Interface replacements in an antibody Fv against a STAS protein

The target was the sulfate transporter/antisigma-factor antagonist STAS from Methylomonas.

Target sequence: MSFETKIESGILYIKISGRFDFSLHKEFRDASNQFVPDIKKIEVDLSKTDYLDSSALGMLLILRDKAAGNKDAVVIKGATADVKKILQIANFDKLFTVS

Starting Fv, numbered sequentially along each chain: VH: EVQLQQSGPELEKPGASVKISCMASGYTFTRFNMNWVKQSNGKSLEWIGNINLDNGYTRYNQKFKDKATLTVDKSSSTAYMQLKSLTSEDSAVYYCARERVKSVNLGVMDYWGQGTSVTVSS VL: DIVMTQSPATLSVTPGDRVSLSCRASQSVLSFLHWYQQKSHESPRLLIKYASESVIPSRFSGSGSGSDFTLSINSVEPEDVGVYYCQNGLGFLFTFGSGTKLEIK

The predicted pose of the binder on its target:
């Protein structure tokens, strides 16, 4: 399990490997607090994420609220087919840019 | 056949502790989370928390964080919930309820134990 | 906390009736809403997950998304007597509705 962040060219990158669950609550909150006026976009890379729970989805929704509901400011990318299916059921493309 | 066999009824005094067991059989124990649910007055359901039966990670409802402790013994395929500092408000039926671990886990409790009645005398 | 409100509290019906049970969330739970049946002296049993996905082929169907959800029974039978609960599956806390008691007559 790993949680990586970087800021590059006005974009906050978050990459989550392994489990995305409540154990990452502090790390996710700290990363989301780096969303200051200089940051135009956040990319959440789930390509190495193999487990999510309900708290992970809650954390993503909190992140959207910090972006003032601008779905184009938060990009969720790289999700597996199983994860994408759940995101589609939830109409996440109405809340985020999902790639 | 899937079974979740819970320990028998408990009658306790205020201030005591009780430990409820939930023994699983008929399936691969470590592929599941175990949820615990309180049913008050024969109707009201409250989620207490859950535990991953493979790695022991726990999640708690904040209301129960200082009341309940969830543990697991993988060798006996048994999950436990301990309730401490009992009061009459802890009198209820307590269920274990399994949840299959998948890529996305959203509290789907697909099989429930028979329940354990806890009565705390006033 | 997301409050789940179920109505009616009690629903009295005749066998063969088509009935609908309502569950409303205080804020959107997307489609992450599950339905359970609890018969007298039994533990709850999962009927529907993710708002509309039936666990076992049955007379029960689920619909809705966001904050308003419905459990439908297309032809009630005496064995359907019991209490029906909805459960939120989103966020940090799973919450249950107060239940709808289904009875015959």
């Amino acid at each position: 399990m790993s949680f990586e962040t970087k800021i590059e060219s006005g974009i906050l990158y978050i990459k989550i490997s392994g489990r995305f669950d409540f154990s990452l609550h502090k790390e996710f909150r700290d990363a989301s607090n780096q969303f200051v006026p200089d940051i135009k976009k956040i990319e959440v890379d789930l390509s190495k994420t193999d487990y999510l729970d309900s708290s992970a989805l809650g954390m993503l929704l909190i992140l959207r609220d910090k972006a003032a509901g601008n779905k184009d400011a938060v990009v969720i990318k790289g999700a597996t087919a199983d994860v994408k299916k759940i995101l589609q059921i939830a109409n996440f493309d109405k809340l985020f840019t999902v790639s | 056949e899937v079974q979740l066999q819970q320990s028998g009824p408990e009658l306790e005094k205020p201030g005591a502790s009780v430990k409820i067991s939930c023994m699983a059989s008929g399936y691969t124990f470590t592929r599941f989370n175990m949820n615990w649910v309180k049913q008050s007055n024969g109707k009201s359901l409250e989620w207490i928390g859950n535990i991953n039966l493979d790695n022991g990670y726990t999640r708690y409802n904040q209301k129960f964080k200082d009341k309940a402790t969830l543990t697991v013994d993988k060798s006996s395929s048994t999950a436990y919930m301990q309730l401490k500092s009992l009061t009459s408000e802890d009198s209820a039926v307590y269920y274990c309820a399994r949840e299959r671990v998948k890529s996305v886990n959203l509290g789907v409790m697909d099989y429930w134990g028979q329940g354990t009645s806890v009565t705390v005398s006033s | 906390d997301i409050v789940m409100t179920q109505s009616p509290a009690t629903l009295s019906v005749t066998p063969g009736d088509r009935v609908s049970l309502s569950c409303r969330a205080s804020q959107s739970v997307l489609s992450f809403l599950h339905w359970y049946q609890q018969k007298s002296h039994e533990s709850p049993r999962l009927l529907i997950k993710y708002a509309s996905e039936s666990v076992i082929p049955s007379r029960f169907s689920g619909s809705g998304s966001g904050s308003d959800f419905t459990l439908s029974i297309n032809s009630v039978e005496p064995e359907d007597v019991g209490v029906y609960y909805c459960q939120n599956g989103l966020g940090f806390l799973f919450t249950f509705g107060s239940g709808t008691k289904l009875e015959i007559k």

All structures and binding outcomes here were predicted by computation, and none was measured experimentally.

1. With VH p.Tyr57Phe, p.Arg59Ser and p.Ser103Thr, predicted affinity fell far below that of the starting design, the initial running best. VH Tyr57 had rested against target Arg19, and VH Ser103 had shared a backbone hydrogen bond with target Leu52. VH Arg59 had made a salt bridge to target Asp53, which serine cannot do. The mutant could not be placed reliably, so its new contacts were unknown.

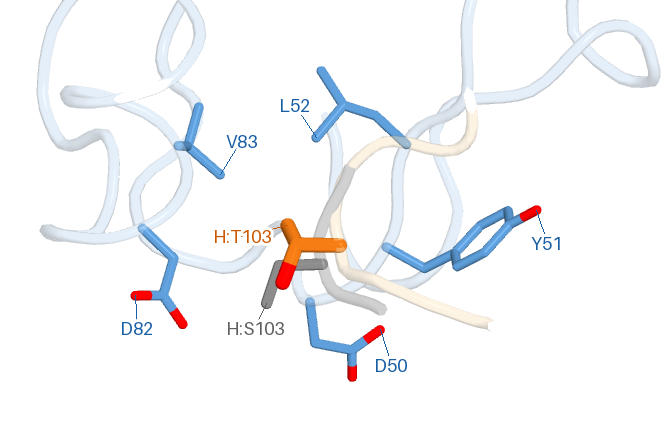
VH p.Ser103Thr, old side chain gray and new orange, with target Tyr51, Leu52 and Asp82 in blue. Here and below, any dashes link polar atoms that lie close in one sampled model; the description keeps to bonds found in a majority of the models.

2. Benchmarked against the running best, the mutant with VH p.Leu106Phe, VL p.Leu90Arg and VL p.Phe94Leu ranked far lower for predicted binding. Both leucines had packed against target Leu57, and VL Phe94 against target Ser54. No dependable complex emerged, but extra bulk and a charge may have suited that nonpolar patch poorly.

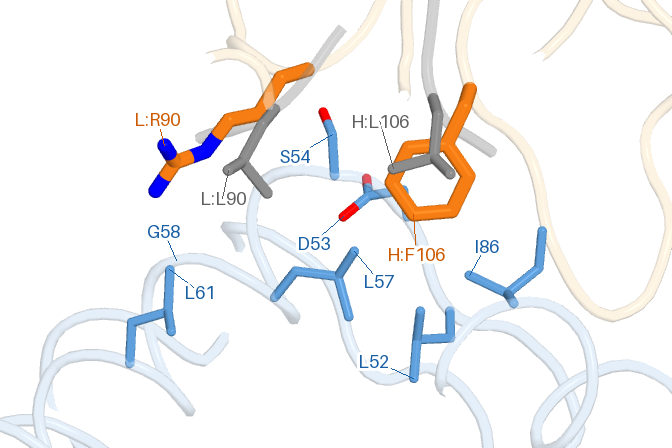
VH p.Leu106Phe and VL p.Leu90Arg with target Ser54, Leu57 and Leu61.

3. For VH p.Val104Lys, VH p.Leu106His and VL p.Leu90Gln, the computed verdict was strongly destabilizing for binding. The original side chains had covered a hydrophobic surface including target Leu52, Leu57, Leu61 and Ile86. Burying several polar groups there would probably be costly, although the mutant's pose remained uncertain.

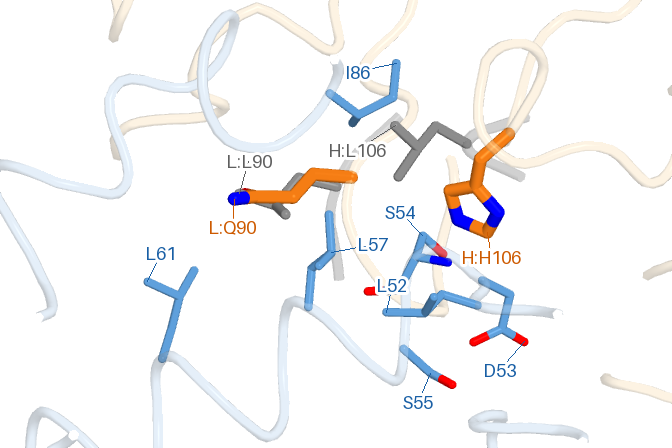
VH p.Leu106His and VL p.Leu90Gln, overlaid on the earlier pose, with target Leu57 and Leu61.

4. Next to the running best, the mutant with VH p.Arg59Asn, VH p.Asn105Gln and VL p.Phe94Leu was predicted to bind much worse. All three original residues had contacted target Ser54, and VH Asn105 had also packed against target Tyr51. Without a trustworthy structure, the loss could not be assigned to any one replacement.

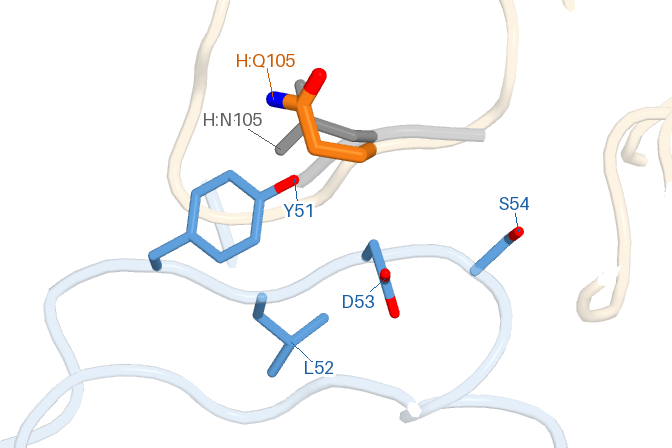
VH p.Asn105Gln beside target Tyr51 through Ser54.

5. The modelled complex with VH p.Val101Ile, VH p.Asn105Phe and VL p.Gly91Thr held far less tightly than the running best. Both VH positions had touched target Tyr51, while the VL Gly91 backbone had hydrogen-bonded to target Ser54 and Ser55. Every replacement added bulk, so crowding was plausible, but no clear pose confirmed it.

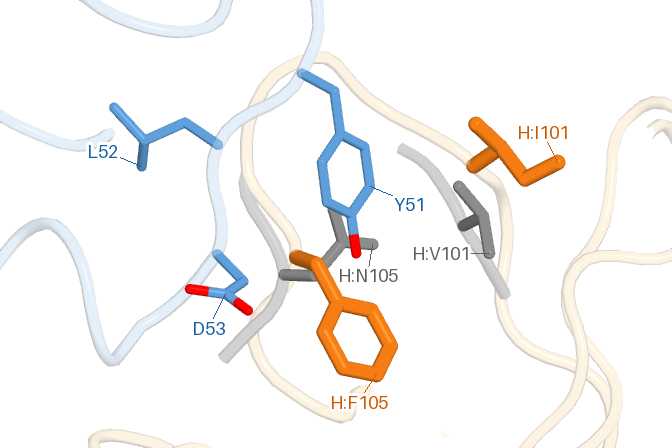
VH p.Asn105Phe and p.Val101Ile with target Tyr51, Leu52 and Asp53.

6. When the binder carried VH p.Arg59Phe, VL p.Gly89Ile and VL p.Leu90Phe, its expected affinity dropped sharply. Its placement was unresolved. Phenylalanine could not reproduce the polar bonds of VH Arg59, and the VL replacements enlarged residues that had grazed target Ser54 or packed against target Leu57 and Leu61.

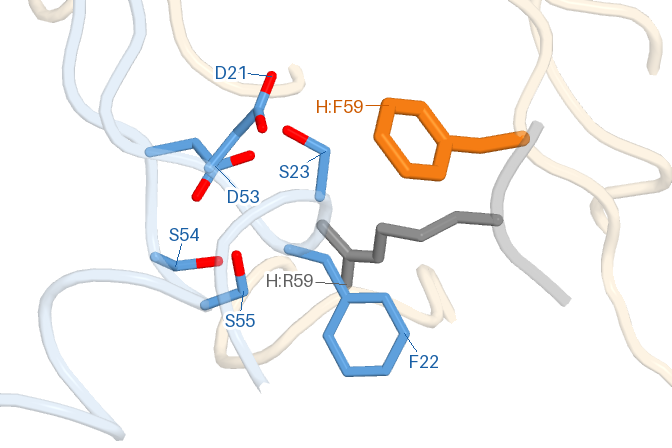
VH p.Arg59Phe with target Phe22, Asp53 and Ser54.

7. Compared with the running best, VH p.Val104Ile ranked about equally for predicted binding. Like valine, isoleucine touched target Leu52 and Ile86, but it exchanged target Val83 for Leu57. The site apparently accepted an extra carbon without benefit, and the replacement was not kept.

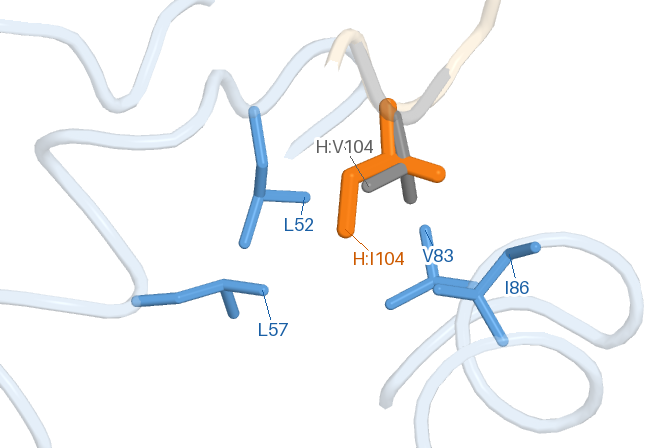
VH p.Val104Ile among target Leu52, Leu57, Val83 and Ile86.

8. The combination of VH p.Asn55Glu, VH p.Val104Glu and VL p.Phe94Ser was computed to be highly destabilizing for binding. VH Asn55 had only brushed target Arg19, whereas VH Val104 had sat among hydrophobic side chains. No reliable arrangement was found. A buried carboxylate or the loss of the VL ring beside target Ser54 might have contributed.

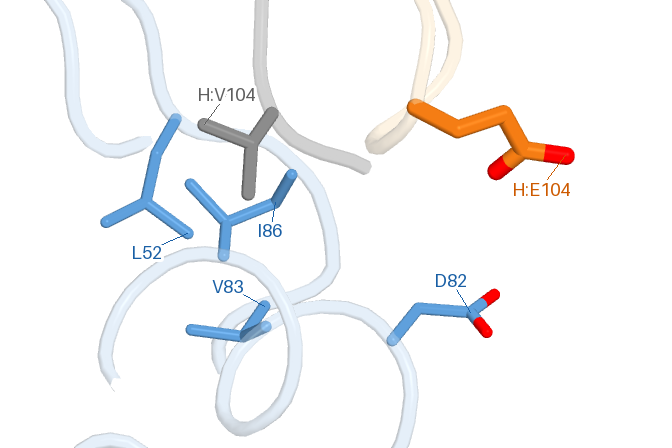
VH p.Val104Glu, overlaid on the earlier pose, with target Leu52, Asp82, Val83 and Ile86.

9. Relative to the running best, VL p.Gly91Tyr was predicted to bind far worse. Glycine had brought its backbone within hydrogen-bonding distance of target Ser54 and Ser55, at the start of a helix. This replacement alone left the pose uncertain, suggesting that so close an approach allowed little room for a side chain.

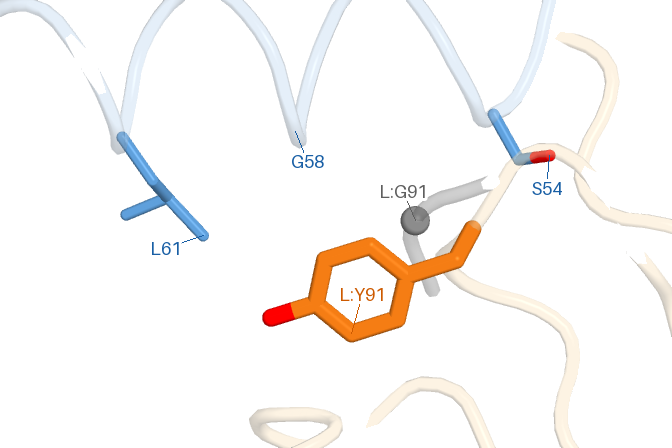
VL p.Gly91Tyr with target Ser54, Gly58 and Leu61.

10. The complex with VH p.Arg59Ile, VL p.Leu30Tyr and VL p.Phe94Asn was modelled as much weaker than the running best. VL Leu30 had lain against target Ala90, Phe92 and Leu95, and the other two residues had met target Ser54. The new contacts could not be established, although losing the arginine was again a possible cause.

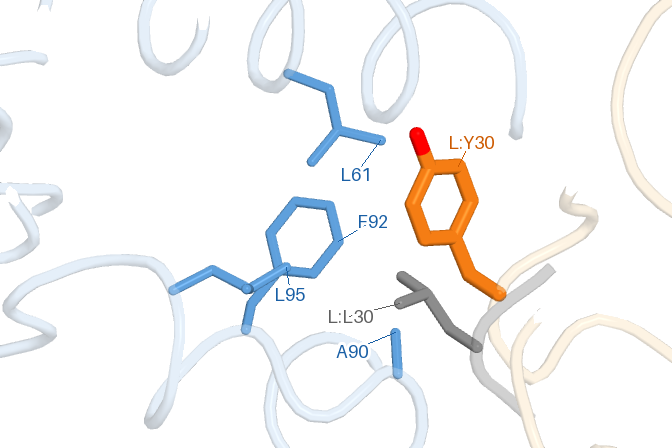
VL p.Leu30Tyr with target Ala90, Phe92 and Leu95.

11. With VH p.Arg59Tyr alone, predicted affinity fell steeply. Arginine had combined packing against target Phe22, a salt bridge to Asp53 and a hydrogen bond to Ser54, whereas the mutant had no well-defined pose. A rigid, neutral ring seemed a poor substitute for a long, positively charged side chain.

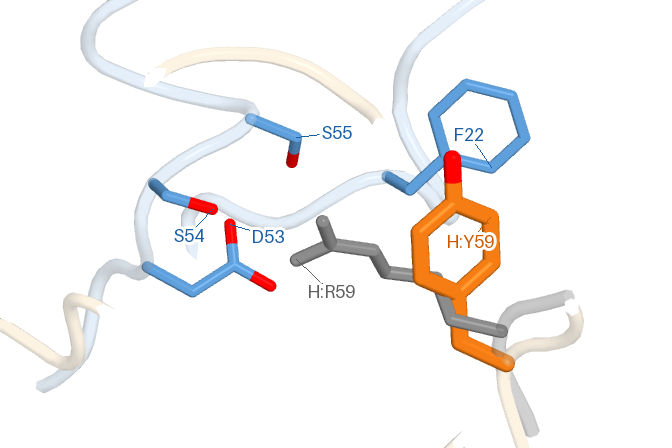
VH p.Arg59Tyr with target Phe22, Asp53, Ser54 and Ser55.

12. Benchmarked against the running best, VH p.Tyr57Asn ranked higher for predicted binding. Tyrosine had leaned on target Arg19, which asparagine scarcely reached. A small polar residue may have fitted better beside this target loop, but the contacts did not explain the gain. This mutant became the running best.

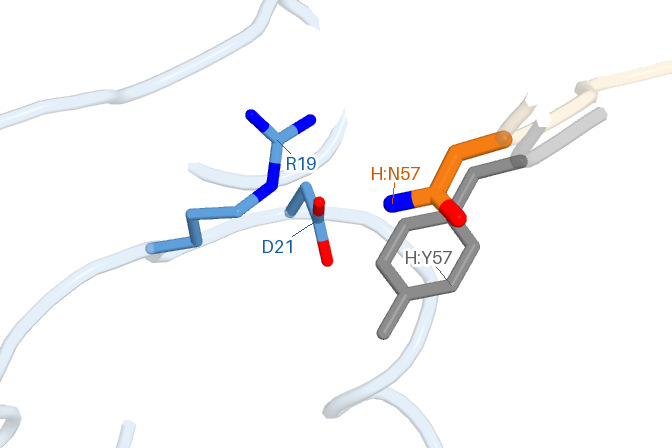
VH p.Tyr57Asn with target Arg19 and Asp21.

13. For VH p.Ser103Pro, p.Val104Asn and p.Leu106Val, the computed verdict was strongly stabilizing for binding. VH Pro103 gave up serine's backbone bond to target Leu52 and lightly touched target Asp82. VH Asn104 kept valine's contact with target Ile86, packed against target Tyr51 and hydrogen-bonded to the target Leu52 backbone, taking over partners that VH Asn105 lost. VH Val106 stayed on target Ser54 but exchanged Leu57 for Ile86, and VL Phe32 gained target Ile89. The CDR-H3 loop appeared to have resettled, perhaps stiffened by proline, though no single replacement could be credited. All three were carried forward.

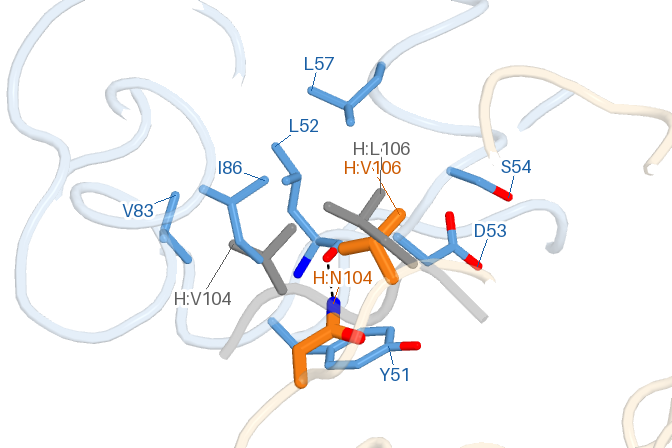
VH p.Val104Asn and p.Leu106Val with target Tyr51, Leu52, Ser54 and Ile86.

14. Next to the new running best, VL p.Leu90Phe was expected to bind much worse. The ring met target Leu57 and Leu61, as leucine had. Elsewhere, VL Phe92 gained target Gly58 while VL Leu30 lost target Leu95. The extra bulk may have disturbed neighbouring packing, but these modest shifts did not fully explain so large a loss.

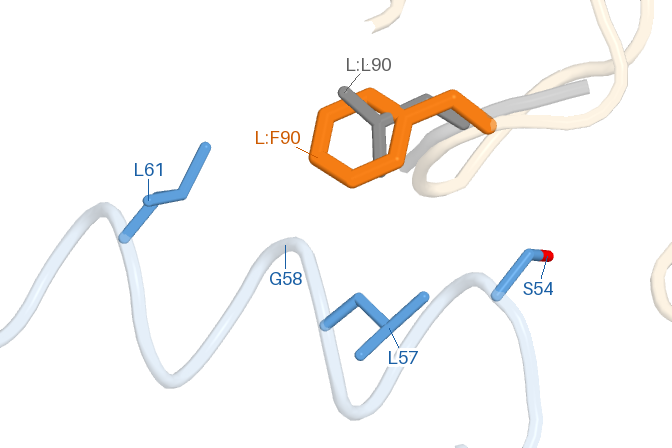
VL p.Leu90Phe with target Leu57, Gly58 and Leu61.

15. The modelled complex with VH p.Asn52Gly, VH p.Asn57Asp, VL p.Leu30Phe and VL p.Phe92Tyr bound far less tightly than the running best. The asparagines had made only glancing contacts. VL Leu30 had packed against target Ala90 and Leu95, and VL Phe92 against target Phe22, His25, Ser55, Met59 and Ile62. Enlarging either VL residue might have spoiled its fit, though the new geometry was undetermined.

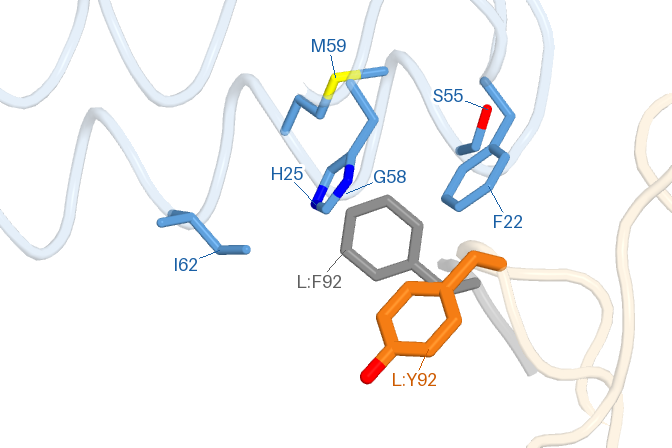
VL p.Phe92Tyr, overlaid on the earlier pose, with target Phe22, His25, Met59 and Ile62.

16. When the binder carried VH p.Val101Ala with VL p.Phe32Tyr, p.Gly91Phe and p.Phe94Arg, predicted affinity declined greatly. VL Phe32 had covered target Leu57, Ile86, Ile89 and Ala90, whose side chains offer a hydroxyl no partner. No convincing pose resulted. Judging from mutant 9, a ring in place of VL Gly91 might have been enough to cause the loss.

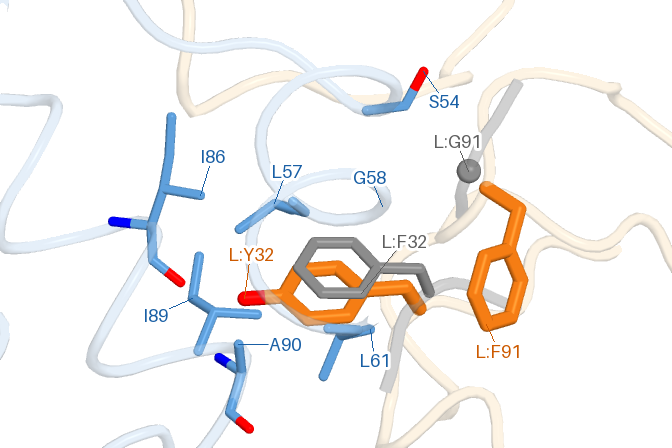
VL p.Phe32Tyr and p.Gly91Phe, overlaid on the earlier pose, with target Ser54, Leu57 and Ile86.

17. Set against the running best, VL p.Leu30Thr ranked lower for predicted binding. Threonine retained target Ala90 but no longer reached Leu95. VL Ser31 also lost its hydrogen bond to the target Ile89 backbone, although VL Phe92 gained target Gly58. Leucine's longer nonpolar side chain probably suited this patch better.

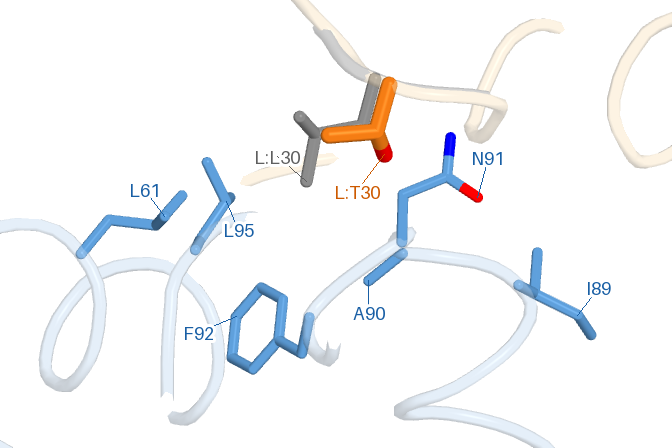
VL p.Leu30Thr with target Ile89, Ala90 and Leu95.

18. Together, VH p.Phe32Leu, p.Asn52Tyr, p.Thr58Ser and p.Lys102Glu were computed to be stabilizing for binding. VH Tyr52 packed against target Arg19, which asparagine had only skimmed, possibly allowing a cation-pi interaction. VH Glu102 made a backbone hydrogen bond to target Tyr51, where lysine had lacked a stable contact. VH Ser58 now grazed target Phe22, while VH position 32 remained without a consistent partner. Elsewhere, VH Pro103 settled against target Asp82 and Lys85, and VH Val106 gained target Asp53. In exchange, VH Asn104 lost target Tyr51 and Leu52, and VL Leu30 lost target Ala90. The four contributions could not be separated, and all four replacements were kept.

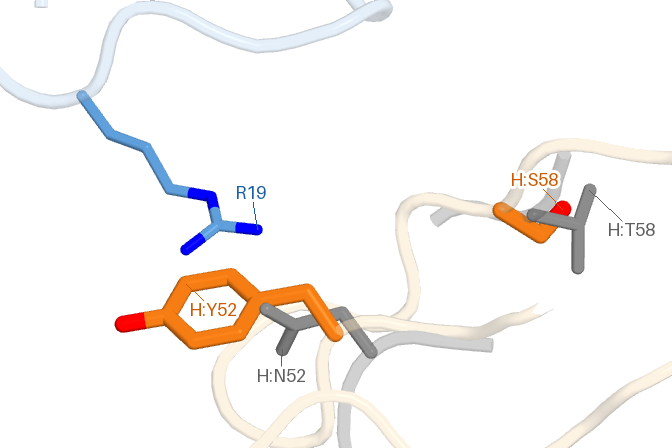
VH p.Asn52Tyr and p.Thr58Ser with target Arg19.

Mutant 18 was the best design overall, with a confidently modelled interface and far better predicted binding than the start. Its replacements all lay in VH: p.Phe32Leu, p.Asn52Tyr, p.Tyr57Asn, p.Thr58Ser, p.Lys102Glu, p.Ser103Pro, p.Val104Asn and p.Leu106Val.

Final sequence: VH: EVQLQQSGPELEKPGASVKISCMASGYTFTRLNMNWVKQSNGKSLEWIGNIYLDNGNSRYNQKFKDKATLTVDKSSSTAYMQLKSLTSEDSAVYYCARERVEPNNVGVMDYWGQGTSVTVSS VL: DIVMTQSPATLSVTPGDRVSLSCRASQSVLSFLHWYQQKSHESPRLLIKYASESVIPSRFSGSGSGSDFTLSINSVEPEDVGVYYCQNGLGFLFTFGSGTKLEIK

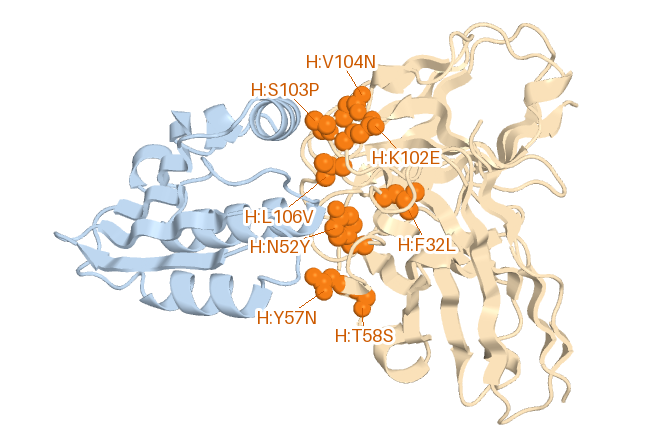
The final complex, with the target pale blue, the binder pale orange and side chains differing from the start as orange spheres.

The predictions favored keeping the VL surface that met the target's helices: aliphatic VL Leu30 and Leu90 against the target's leucines, aromatic VL Phe32 over target Leu57 and Ala90, and aromatic VL Phe92 among target Phe22, Met59 and Ile62. Around target Ser54, they favored VL Gly91 for its close backbone approach and VH Arg59 as a long hydrogen-bond donor, even though its salt bridge was absent from the final model. VL Phe94 also packed there, but was never changed alone.

In VH, the predictions favored asparagine over tyrosine at 57 and, within groups of replacements, Tyr52 against target Arg19 and a loop bearing Glu102, Pro103, Asn104 and Val106. They disfavored aromatic rings at VL 90, VL 91 and VH 59, and a short polar residue at VL 30. Charges facing the target's hydrophobic surface also appeared unfavorable, although that evidence came only from combined replacements.